Interviewer: How does a small helical binder grip a site that mixes exposed hydrophobic side chains with glycine-containing loops and charges of both signs? That is the problem posed by this HTH hxlR-type domain-containing protein.

The target sequence is: MKIRTVCTCPLEIVHDIMRGKWKTIIVFQLRNGGMGLAELERGIEGITQKMLLQHLGELRAFGLIGKIEPDGYPLRVTYFLTERGEKLLRAVRIMQDIGVEYMLENGQAGILERKGIIPAAEGIPTKK

The starting minibinder is: GERRLSDEQIAEYAERSAALPAEAQLRVADVLERAVPDPPPDVRETLRAVRRSVGGESAAGYIRIALQYIQANSPLFNEALRQIEALLRQ

Co-folded model of the target and the binder:
Amino acid sequence: MKIRTVCTCPLEIVHDIMRGKWKTIIVFQLRNGGMGLAELERGIEGITQKMLLQHLGELRAFGLIGKIEPDGYPLRVTYFLTERGEKLLRAVRIMQDIGVEYMLENGQAGILERKGIIPAAEGIPTKK
Amino acid sequence: GERRLSDEQIAEYAERSAALPAEAQLRVADVLERAVPDPPPDVRETLRAVRRSVGGESAAGYIRIALQYIQANSPLFNEALRQIEALLRQ
Repeated sequence: MKIRTVCTCPLEIVHDIMRGKWKTIIVFQLRNGGMGLAELERGIEGITQKMLLQHLGELRAFGLIGKIEPDGYPLRVTYFLTERGEKLLRAVRIMQDIGVEYMLENGQAGILERKGIIPAAEGIPTKK
Repeated sequence: GERRLSDEQIAEYAERSAALPAEAQLRVADVLERAVPDPPPDVRETLRAVRRSVGGESAAGYIRIALQYIQANSPLFNEALRQIEALLRQ
């Protein structure tokens, strides 16, 4: 990943950091205080573990996330948002809200219900 | 006596702690910080996040991470747990 050294505005720096389809989604998945690798992979449709690890490394290199291994054993790794990552999450939540508004206006409420982003309409269990 | 909690038990304490009033959650943050008196950078960031997240939806997650680390790495875990239990009884 490369961050430009010459730019016309600060937003270009964030654009370079957040390039790709999954970076905002990863940040959003960490909104509840942290997540292990397997849990993150399960929560992001279409991502491979290799791509997930690459993106996590890039996000960590820019100080957006941290990593905890409580007993030094790698199988128990948990990723979490740093203070900078939490600032970015606030922007990502607004992006999520805009996406939800668009999907509701375009007949996609069923997808939002299945993902548990909005309540199921009637008698249909939400996915957890 | 020494206690070893499962991951599920730690998560339960974290959820209960995150449901406390904000002032009590700040006291939980104090307890956790005292249990790791010279934390590595990622642990320090996690401890700061507990304090920053008081009253928010991420509070339980950060408390859980801190407790997991403290149980694995700090001789002060049982003392911290007893102090948290006292706060939960209020």

Designer: Its third and fourth helices lie across the target's strand residues I68, T78 and F80 and the nearby loops, with salt bridges to target R60, E86 and R93. Every structure and binding outcome here is computed, not measured.

Interviewer: The first step is D42M/E57Q. What happens?

Designer: Predicted binding is far weaker, and the model cannot place the binder reliably. Binder D42, in helix 3, pairs with target R60, and E57, in a loop, with target R93. Removing both charges may be the cause, but their effects cannot be separated.

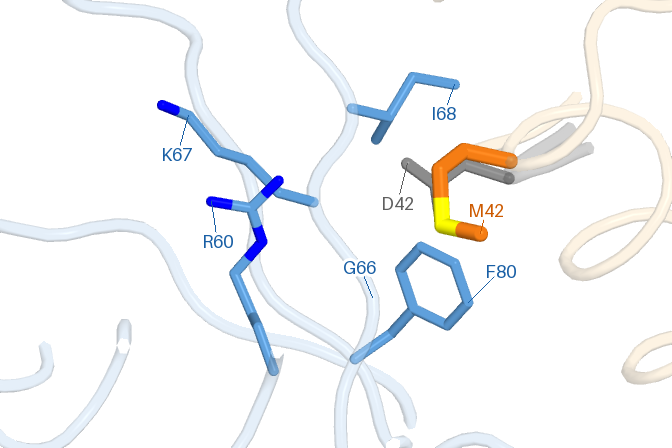
D42M near target R60, K67 and F80, with the old side chain gray, the new one orange and target residues blue. The close-ups each come from a single predicted structure, whose polar contacts are dashed; the text follows the consensus of the predictions, so the two can differ.

Interviewer: What about A72K, in helix 4?

Designer: It is expected to reduce affinity. Lysine keeps alanine's contacts with target P70 and D71 and adds a hydrogen bond to the D71 backbone, so the contacts don't explain the loss.

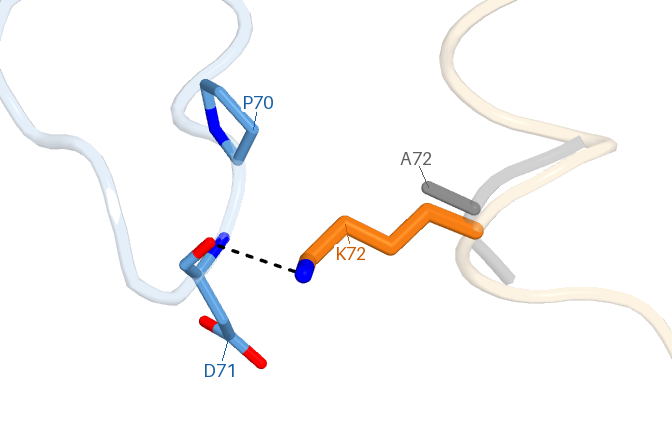
A72K beside target P70 and D71.

Interviewer: And T46L/Q68W?

Designer: Predicted binding is stronger, making this the best design so far. In helix 3, threonine only grazes target I68 and F80, whereas leucine rests against both. In helix 4, tryptophan keeps glutamine's contact with target P70 and reaches R76. Burying more nonpolar surface plausibly outweighs losses such as binder E57's salt bridge, though neither edit can take the credit alone.

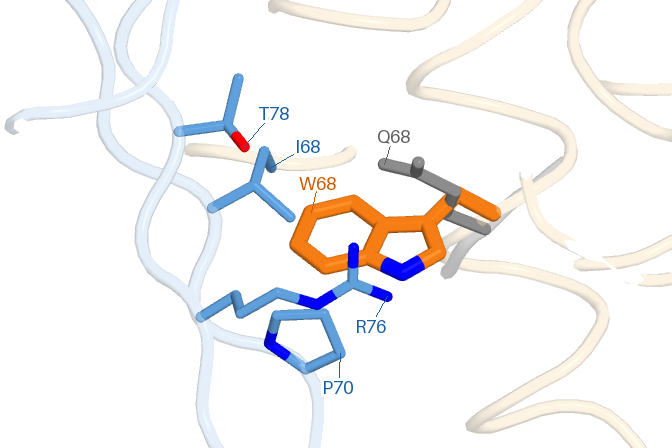
Q68W among target I68, P70, R76 and T78.

Interviewer: What does D42K do to that design?

Designer: The binder is much less likely to bind, by the model. The salt bridge to target R60 goes, and lysine merely brushes the strand around target K67. A positive charge probably suits those basic neighbors poorly.

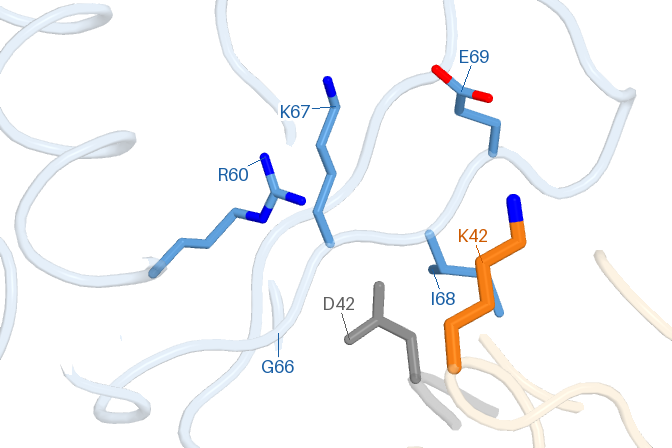
D42K near target R60, K67 and I68.

Interviewer: How does D42P/Y62W fare?

Designer: Predicted binding is far weaker, with no dependable arrangement of the complex. Proline removes the charge facing target R60 and may distort helix 3. Tryptophan, in helix 4, replaces a tyrosine that touches target G33 and F80 and hydrogen-bonds to E86. Either could be responsible.

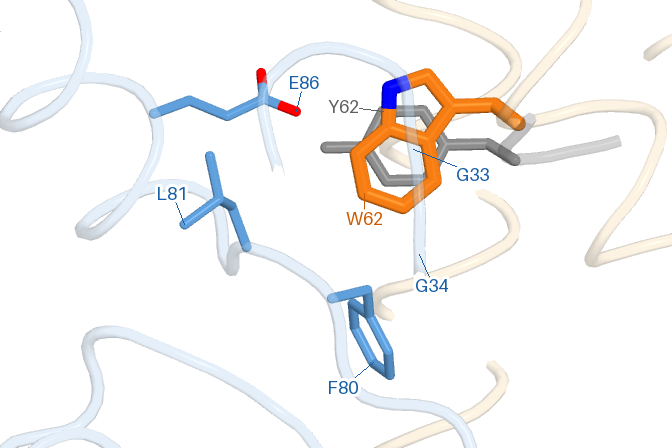
Y62W with target G33, F80 and E86.

Interviewer: Next is V43F/E57Q/S58Y.

Designer: That is expected to reduce affinity sharply. Phenylalanine in helix 3 skims target I68, as valine does, and glutamine hardly reaches target R93. Tyrosine in helix 4 keeps serine's contact with target N32 and hydrogen-bonds to R93. Binder N73 loses a hydrogen bond to target D71, but little here accounts for so large a drop.

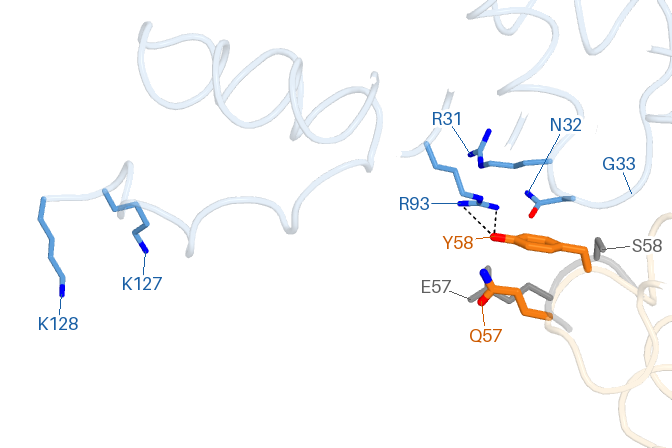
S58Y and E57Q near target R31, N32 and R93.

Interviewer: And Y62Q?

Designer: The model makes this more likely to bind, and it becomes the best design so far. Glutamine gives up tyrosine's contacts with target F80 and E86, stays against G33 and hydrogen-bonds to the G34 backbone. Binder A49 now meets target F80, and binder E57 regains its salt bridge. A slimmer polar side chain seems to suit the glycine loop while letting helix 3 settle closer.

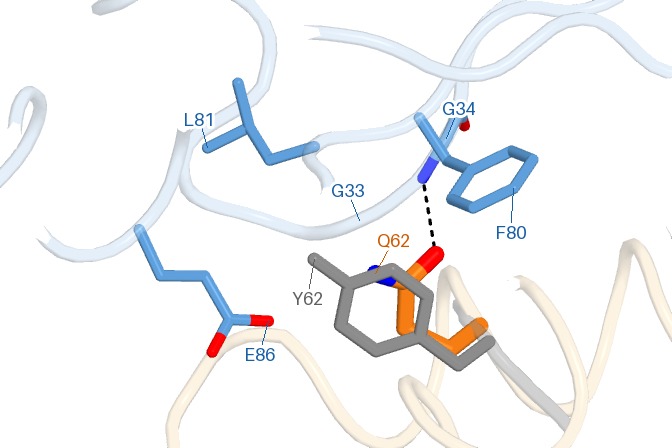
Y62Q with target G33, G34, F80 and E86.

Interviewer: What comes of V43Y/S58A/N73D?

Designer: It is expected to enhance affinity, so all three edits join the best design so far. Tyrosine still only skims target I68, and alanine loosens the contact with target N32. In helix 4, asparagine's faint touch gives way to an aspartate that nestles against target P70 and D71 and hydrogen-bonds to the D71 and G72 backbone, despite the like charge nearby. Binder R4 and R52 also gain hydrogen bonds to the target backbone. The aspartate is a plausible contributor, but this step doesn't isolate it.

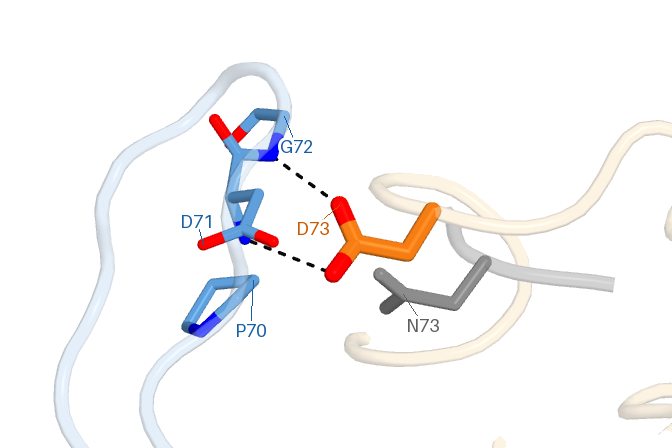
N73D beside target P70, D71 and G72.

Interviewer: What about E45R/R64Q/Y69L?

Designer: Predicted binding becomes much weaker, and the binder's position is uncertain. The edits reverse a helix 3 charge beside target F80, remove the helix 4 arginine that pairs with target E39 and bonds to the G34 backbone, and take an aromatic ring off target I68 and P70. Any of these might matter.

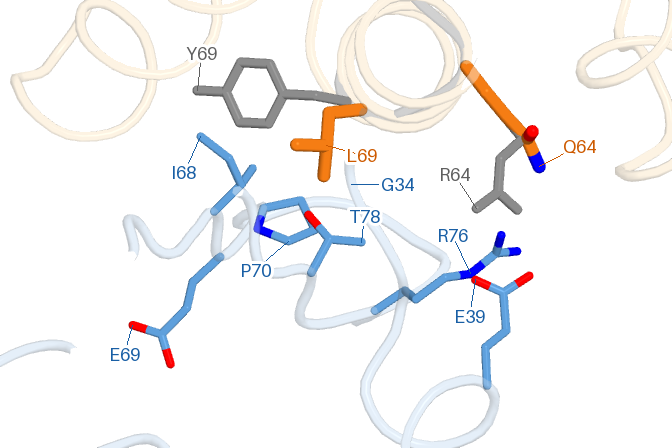
R64Q and Y69L, laid onto the earlier design's pose, near target G34, E39, I68 and P70.

Interviewer: And R52K, in helix 3?

Designer: Expected affinity falls steeply. Arginine both pairs with target E86 and hydrogen-bonds to the L81 backbone. Lysine does neither, pairing with target E83 instead. Arginine's broad, branched tip apparently matters beyond its charge.

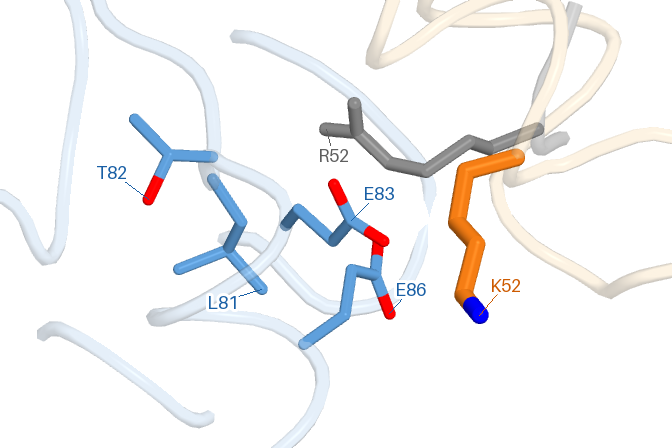
R52K among target L81, E83 and E86.

Interviewer: What does A58S do?

Designer: Predicted binding is essentially unchanged, so alanine stays. Serine restores the closer contact with target N32, but either small residue seems to fit. This suggests that S58A contributes little to the earlier gain.

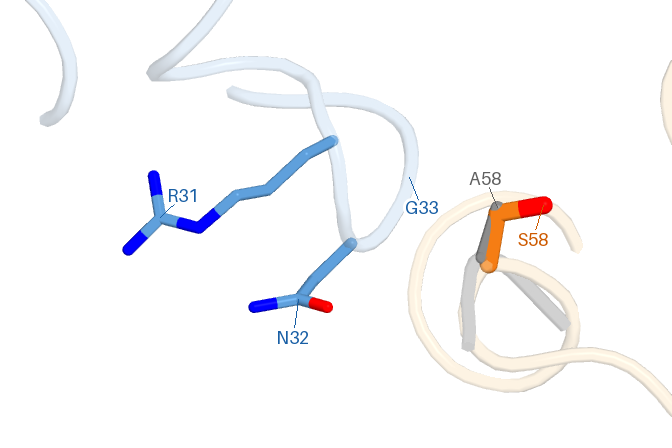
A58S beside target R31, N32 and G33.

Interviewer: Then D42S/Q62D/A72S?

Designer: The binder is about as likely to bind, by the model, and the edits are not kept. S42 loses the bridge to target R60, while D62 preserves the bond to the target G34 backbone. S72 trades contact with target P70 for hydrogen bonds to the backbone of G72, Y73 and P74. Gains may offset losses, but that bridge appears dispensable in this combination.

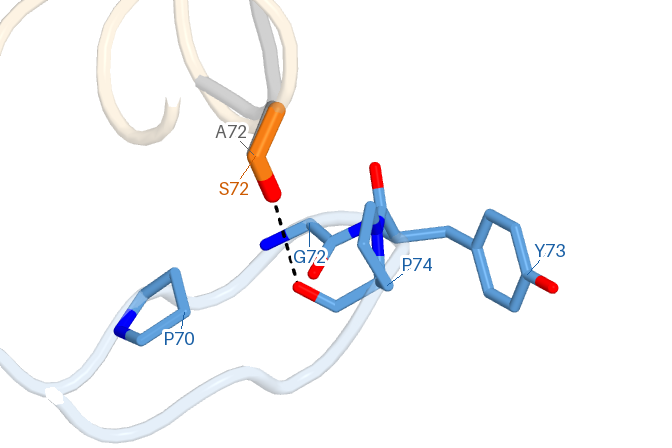
A72S with target P70, G72, Y73 and P74.

Interviewer: And D42V?

Designer: Predicted binding is far weaker. Valine abandons target R60 and leans on I68 and F80, while binder L46 loses target I68 and binder R52 its bond to the L81 backbone. Since serine is tolerated, at least in company, valine may do harm by displacing its neighbors as well as by lacking charge.

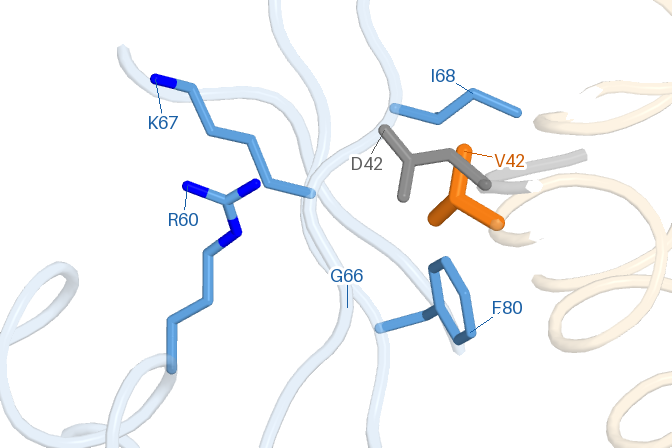
D42V near target R60, I68 and F80.

Interviewer: How about D73Y?

Designer: It is expected to reduce affinity. The new ring leaves target D71 for target Y73 and P74, hydrogen-bonding to the G72 and P74 backbone. Binder Y69 and A72 lose target P70, and binder R4 loses its hydrogen bond. The bulk seems to unsettle the fit around this loop.

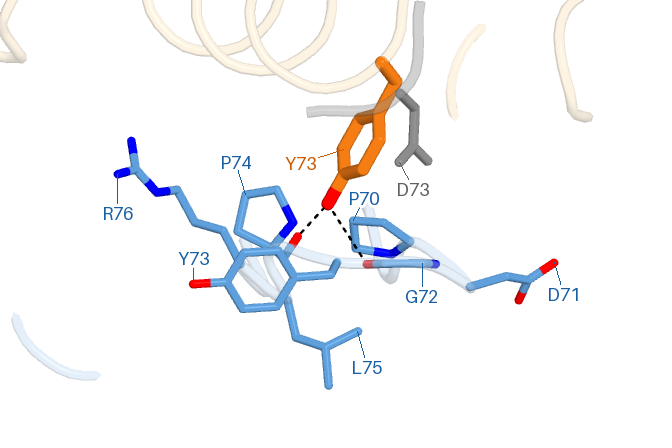
Binder D73Y against target P70, D71, Y73 and P74.

Interviewer: What happens with D7E/L46I/D73H?

Designer: The model finds it much less likely to bind. Glutamate in helix 1 keeps the bridge to target R76, isoleucine still meets target I68 and F80, and histidine hydrogen-bonds to target D71 but no longer to G72. Elsewhere, binder R4 loses its hydrogen bond, D42 its salt bridge and W68 its contact with target T78. Small shape changes may spread, but no single edit can be blamed.

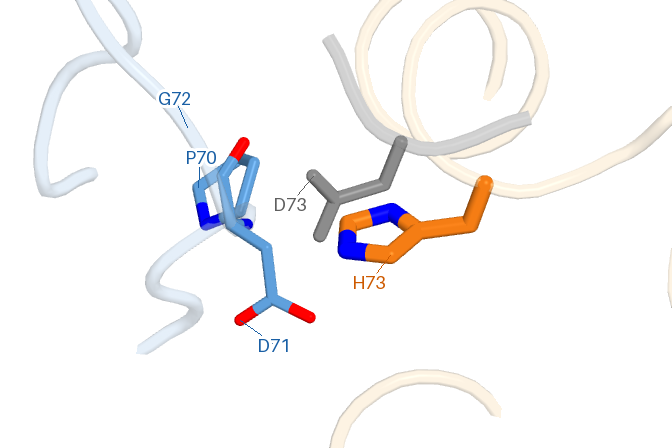
D73H beside target P70, D71 and G72.

Interviewer: And Q62Y?

Designer: Predicted binding is weaker. Tyrosine recovers target F80 and E86 and bonds to the L81 backbone, but the G34 bond goes. Binder A49 loses target F80, and binder R52 loses L81. As the reverse edit also suggests, the ring may compete with helix 3 for this patch.

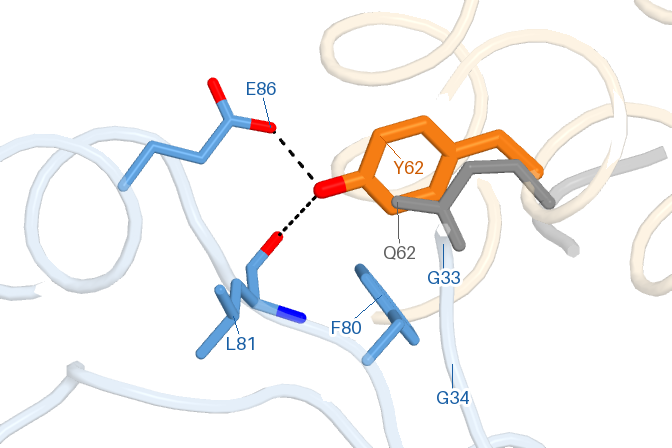
Q62Y with target G34, F80, L81 and E86.

Interviewer: Which design is best overall?

Designer: The one carrying V43Y/T46L/S58A/Q62 in place of tyrosine, together with Q68W/N73D. Its modelled interface is confident, and predicted binding is far stronger than at the start.

Its sequence is: GERRLSDEQIAEYAERSAALPAEAQLRVADVLERAVPDPPPDYRELLRAVRRSVGGEAAAGQIRIALWYIQADSPLFNEALRQIEALLRQ

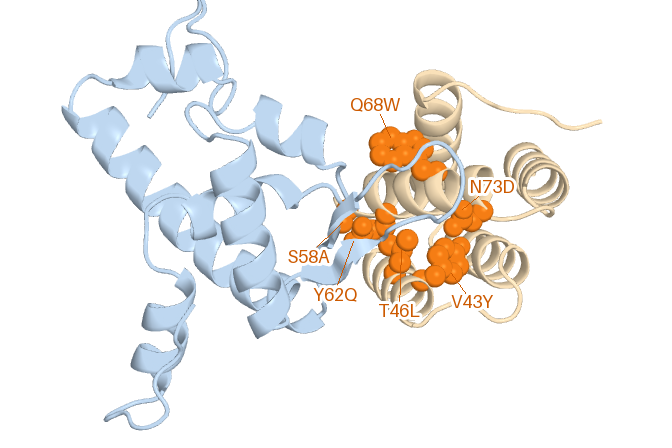
The final complex, target pale blue and binder pale orange, with side chains that differ from the start as orange spheres.

Interviewer: So what does this target want from a binder?

Designer: The predictions favor nonpolar cover for target I68, F80, T78 and P70, supplied by binder L46, A49, I65, W68 and Y69. They favor arginine at binder 52 to span target L81 and E86, a modest polar residue at 62 for the G34 backbone, and aspartate at 42 facing R60. Small residues suit binder 58 and 72, and aspartate suits 73. Binder D7, E57 and R64 pair with target R76, R93 and E39, though their individual worth is untested.

The predictions argue against lysine at binder 42, 52 or 72, hydrophobic residues at 42, and aromatic rings at 62 or 73. A new contact seems to help little when it costs the neighboring residues theirs.